User: A tyrosine flanked by basic side chains marks this site on the CID domain of Saccharomyces cerevisiae Nrd1. How does the starting minibinder meet it?

Target: MQQDDDFQNFVATLESFKDLKSGISGSRIKKLTTYALDHIDIESKIISLIIDYSRLCPDSHKLGSLYIIDSIGRAYLDETRSNSNSSSNKPGTCAHAINTLGEVIQELLSDAIAKSNQDHKEKIRMLLDIWDRSGLFQKSYLNAIRSKCFAMD

Starting binder: PSEADRLEVEAELRDDRIDLAQAQKELQDEINASGGASPADVNPDLVAEILILTDAIESLEEYYQRVFVNN

Expert: All structures and binding effects here are predictions, and none is measured. That tyrosine, target Y67, lies against L51, I52 and D55 on the binder's second helix, which continues past the target's L20–S25 loop. Acidic residues on the binder's first helix and connecting loop pair with target R28, K30 and R133. Each mutant is compared with the best design so far, the reference.

User: What does E3R/S59D do?

Expert: It scores above the start and becomes the reference. On the second helix, binder S59 only grazes the target loop, whereas D59 hydrogen-bonds to its backbone from K21 through I24. A carboxylate suits a run of backbone NH groups, which probably explains the gain, though the substitutions are not separated. Binder position 3 makes no lasting contact either way.

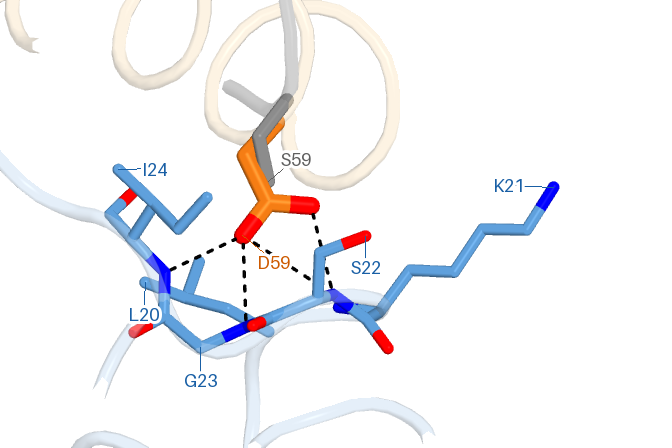
Binder S59D beside target L20–I24, with the old side chain gray, the new one orange and target residues blue. These views use one predicted model apiece and draw its polar contacts as dashes; some don't hold up in repeat predictions, and the text doesn't count them.

User: And P44S/D59E?

Expert: It scores about level, so the reference stays. Binder E59 keeps backbone bonds to target K21–G23 but loses the one to I24, while binder S44 gives up proline's packing against target R133 and S134. The loop seems to tolerate a longer acid.

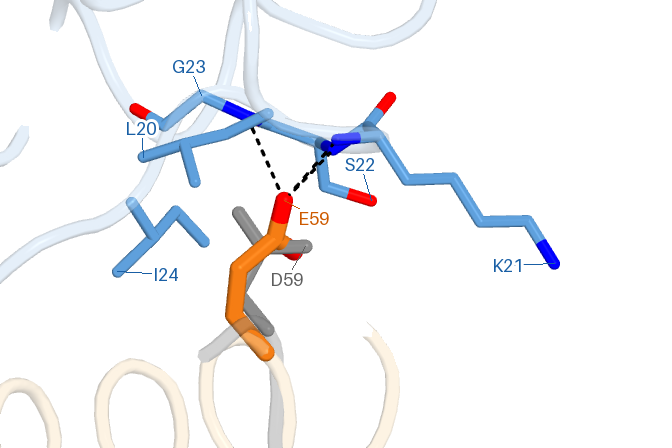
Binder D59E beside target L20–I24.

User: What about A56V/E62K?

Expert: The modelled interaction gets much weaker. Binder V56 touches target I24 and S25 as alanine does, but its branched side chain may crowd them. Farther along the second helix, K62 loses glutamate's contact with target K21, plausibly through charge repulsion. Either substitution could be responsible.

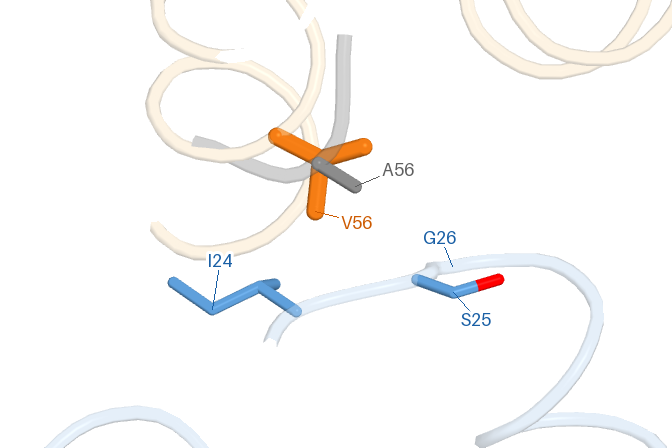
Binder A56V near target I24, S25 and G26.

User: How does E12T/I52M fare?

Expert: It scores far below the reference. On the first helix, the shorter T12 loses glutamate's hydrogen bonds to target S25 and S27. Binder M52 keeps the contact with target Y67 and also reaches I24, G26 and I29. That wider reach either fails to offset the lost bonds or is itself a poor fit.

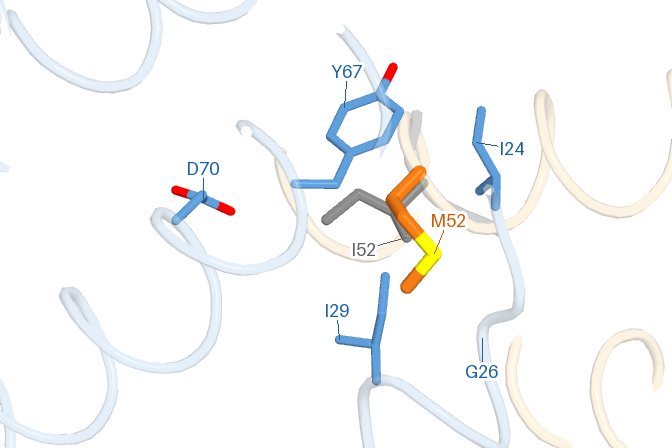
Binder I52M among target I24, G26, I29, Y67 and D70.

User: What happens with A40G/D59S?

Expert: The modelled interaction gets weaker. Binder S59 gives up aspartate's bonds to the target loop backbone, and G40, in the connecting loop, loses most of alanine's contact with target R133. This fits a useful role for the carboxylate, although glycine may share the blame.

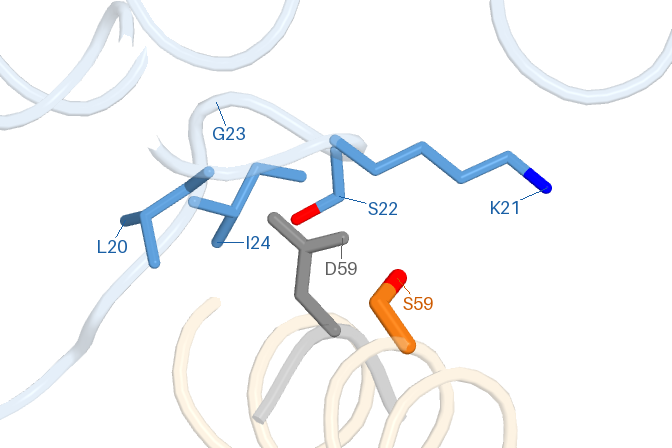
Binder D59S beside target L20–I24.

User: And D41K/P44E?

Expert: The score is essentially unchanged, and the reference is kept. Binder K41 loses aspartate's salt bridge to target R133, but E44, early in the second helix, forms one instead. One acid may be standing in for the other.

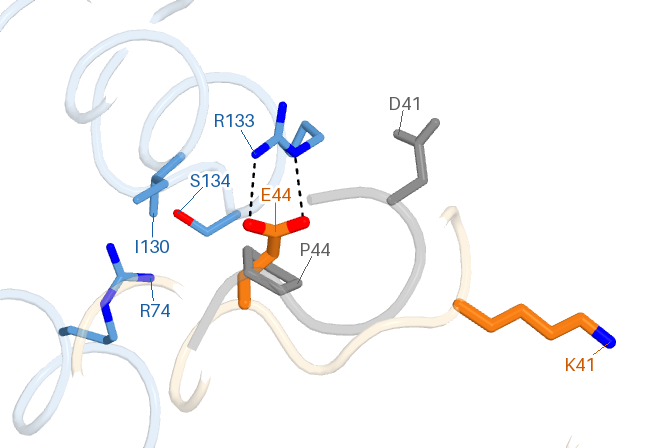
Binder D41K/P44E near target R74, I130, R133 and S134.

User: What does D41Y/Y63I do?

Expert: This mutant scores far below the reference. Binder Y41 replaces the salt bridge to target R133 with a hydrogen bond and packing. Late in the second helix, Y63 rests against target D19 and L20, whereas I63 meets K21. Losing the charge pair, the aromatic contact or both could account for the drop.

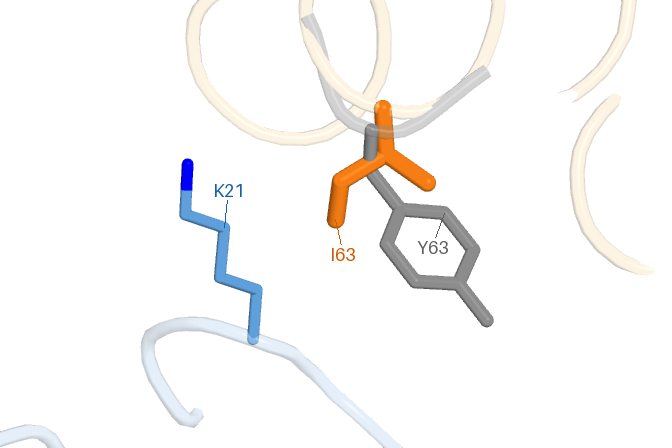
Binder Y63I near target K21, with the old binder overlaid on the new pose.

User: How about A56R/Y63A?

Expert: It scores far below the reference, and the binder cannot be placed reliably, so the new contacts are unknown. Arginine is plausibly too large for the space binder A56 occupies against target I24 and S25, and Y63A removes the ring that lies on target D19 and L20.

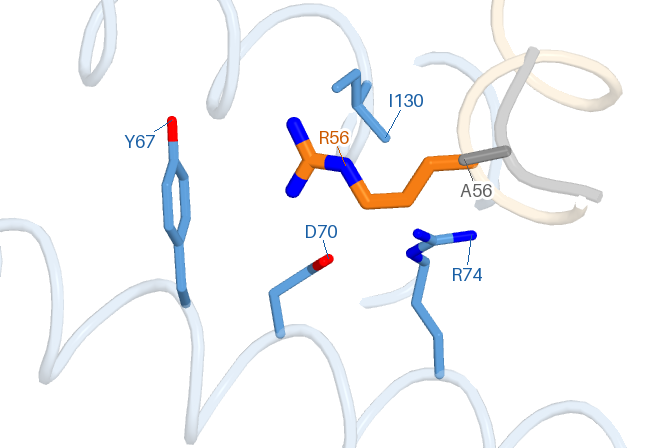
Binder A56R with target Y67, D70, R74 and I130, the old binder overlaid on the new pose.

User: What comes of I52L/D59W?

Expert: The modelled interaction gets far weaker. Binder L52 preserves the contact with target Y67. Binder W59 leans on target K21 and S22 but makes none of aspartate's backbone bonds, which makes it the likelier cause.

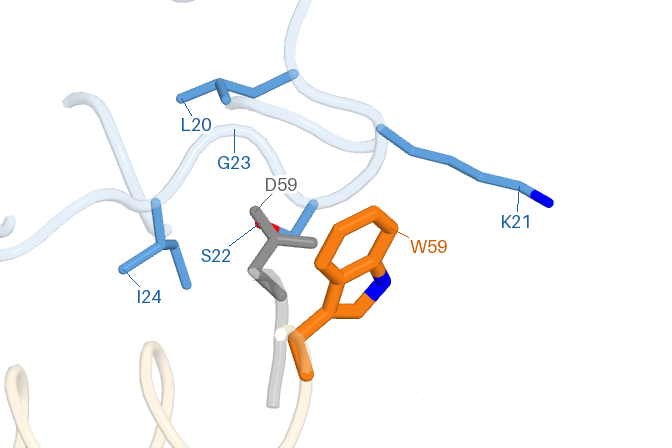
Binder D59W beside target L20–I24.

User: And A40I/D45N?

Expert: It scores slightly above the reference and replaces it. Binder I40 extends alanine's contact with target R133 to D129 and I130. On the second helix, D45 forms a salt bridge with target R74 but sits near the like-charged D78, while neutral N45 hydrogen-bonds to both. Added packing and relieved repulsion may each help.

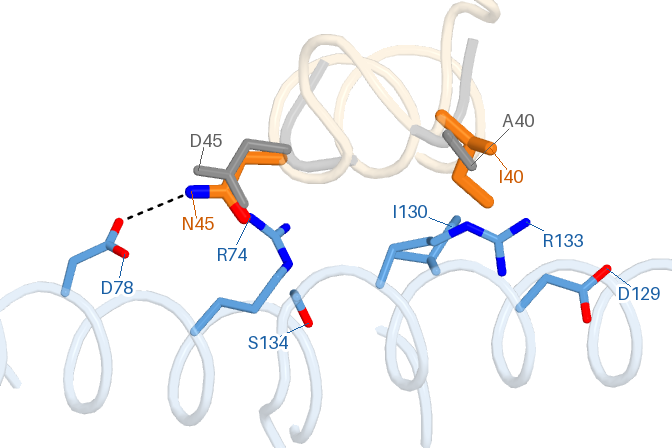
Binder A40I/D45N near target R74, D78, D129, I130 and R133.

User: What about E8R/V9I/N32D/A48G?

Expert: The modelled interaction gets stronger, and all four substitutions join the reference. On the first helix, positions 8 and 32 have no stable target contact before or after, and I9 only brushes target R28. On the second, G48 loses most of alanine's contact with target I130. Binder D59 and L60 gain contact with target L20, so the helix may settle differently, but the contacts do not clearly explain the gain.

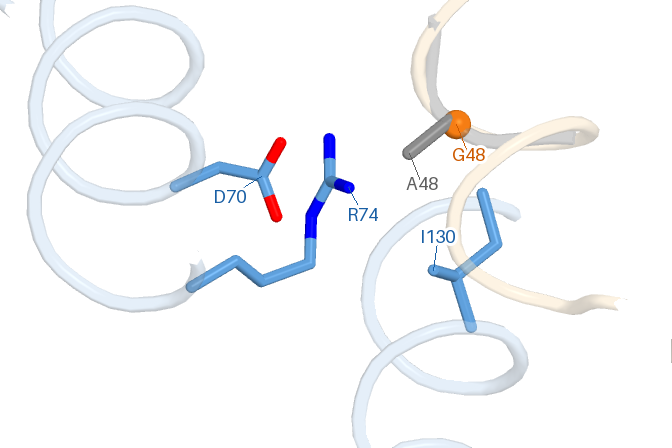
Binder A48G near target D70, R74 and I130.

User: How does I40G/L51I/I52Y/A56S compare?

Expert: It scores below the reference. Binder G40 surrenders isoleucine's packing against target D129, I130 and R133, and binder I51 loses leucine's contact with target K123. Binder Y52 adds contacts with target G26 and I29, and binder S56 hydrogen-bonds to that glycine's backbone. These additions apparently fail to cover the losses.

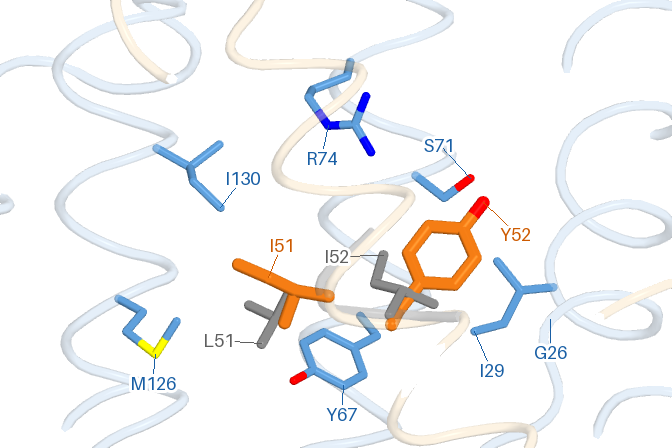
Binder L51I/I52Y among target G26, I29, Y67 and M126.

User: What does D59Y/L60Y give?

Expert: A much weaker modelled interaction. Binder Y59 hydrogen-bonds to target H120 but abandons the bonds to the loop backbone. Binder Y60 keeps leucine's contact with target L20, loses S25 and bonds to R28. The new bonds seem a poor exchange for aspartate's, and two adjacent rings may also crowd the loop.

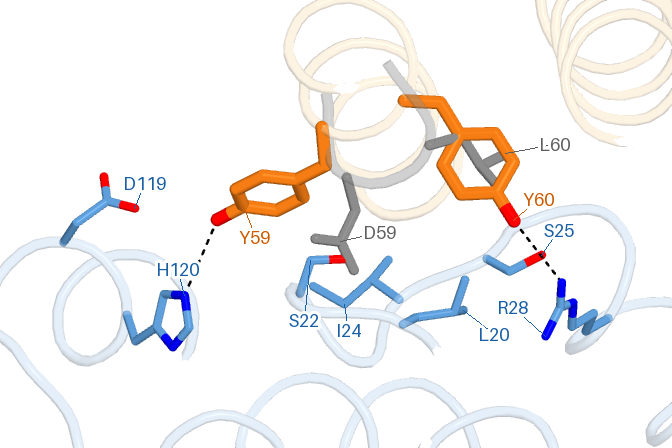
Binder D59Y/L60Y near target L20, S22, I24, R28 and H120.

User: And D16L/N45L/L51D/I52D?

Expert: This one scores far below the reference, with no dependable binding arrangement. Leucine side chains cannot reproduce the hydrogen bonds from binder D16 to the backbone of target G26 and S27, or from binder N45 to target R74. The aspartates put charge where hydrophobic side chains cover target Y67 and M126, which is probably costly.

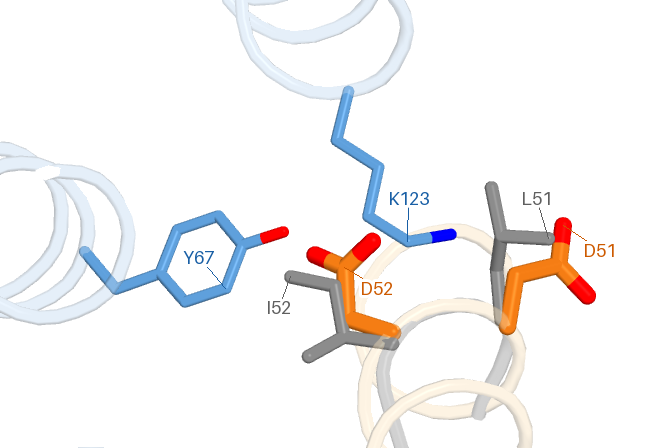
Binder L51D/I52D with target Y67 and K123, the old binder overlaid on the new pose.

User: What happens with D41N/D59N?

Expert: The modelled interaction gets weaker. Binder N41 holds target R133 by a hydrogen bond in place of a salt bridge. Binder N59 keeps backbone bonds to target G23 and I24 but loses those to K21 and S22. Asparagine is close to aspartate in size, suggesting that the carboxylate itself matters at one or both positions.

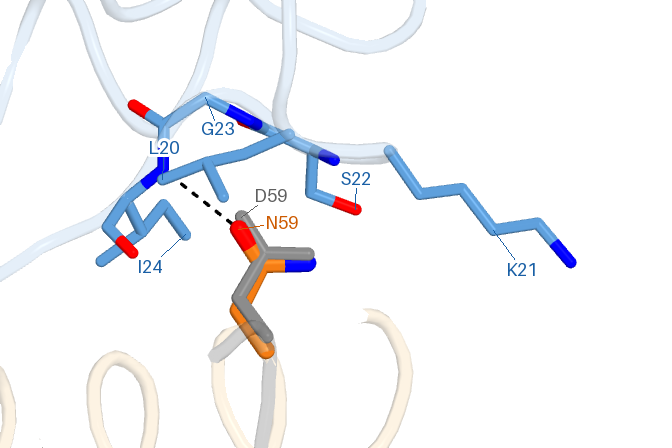
Binder D59N beside target L20–I24.

User: Which design is best overall?

Expert: The one carrying E3R/E8R/V9I/N32D/A40I/D45N/A48G/S59D. It scores far above the start, and its interface is predicted with confidence.

Final binder: PSRADRLRIEAELRDDRIDLAQAQKELQDEIDASGGASPIDVNPNLVGEILILTDAIEDLEEYYQRVFVNN

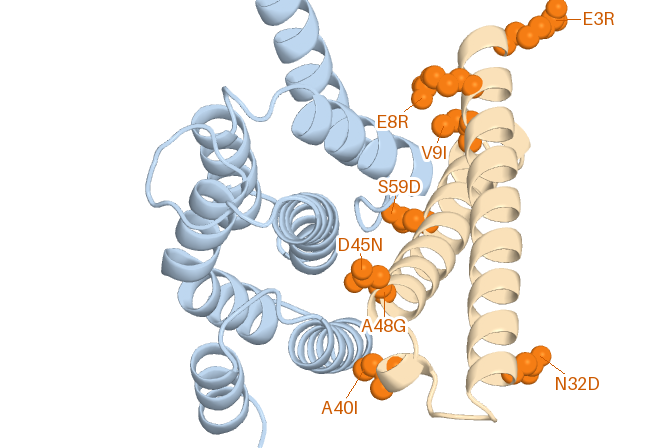
The final complex, with the target pale blue, the binder pale orange and side chains that differ from the start as orange spheres.

User: What does this target want from a binder?

Expert: The predictions favor a carboxylate at binder position 59, facing the backbone of target K21–I24. Aspartate fits and glutamate appears tolerated, while mutants with serine, asparagine or an aromatic residue there score lower. Along the same helix, they favor hydrophobic L51 and I52 against target Y67, a small A56 beside target I24 and S25, and L60 and Y63 on target L20. Binder D55 links target Y67 and K123, though it is never varied.

Around this core, the favored design has acids at binder positions 12 and 16 for target S25–R28, at 19 for target K30, at 62 beside target K21, and at 41 for target R133, a role that an acid at 44 may also fill. Isoleucine at 40, together with a neutral amide at 45 near target R74 and D78, brings a slight predicted benefit.

The predictions argue against bulk at 56 or 59, charge at 51 and 52, and glycine at 40. Since every mutant combines substitutions, these preferences for individual positions remain inferences.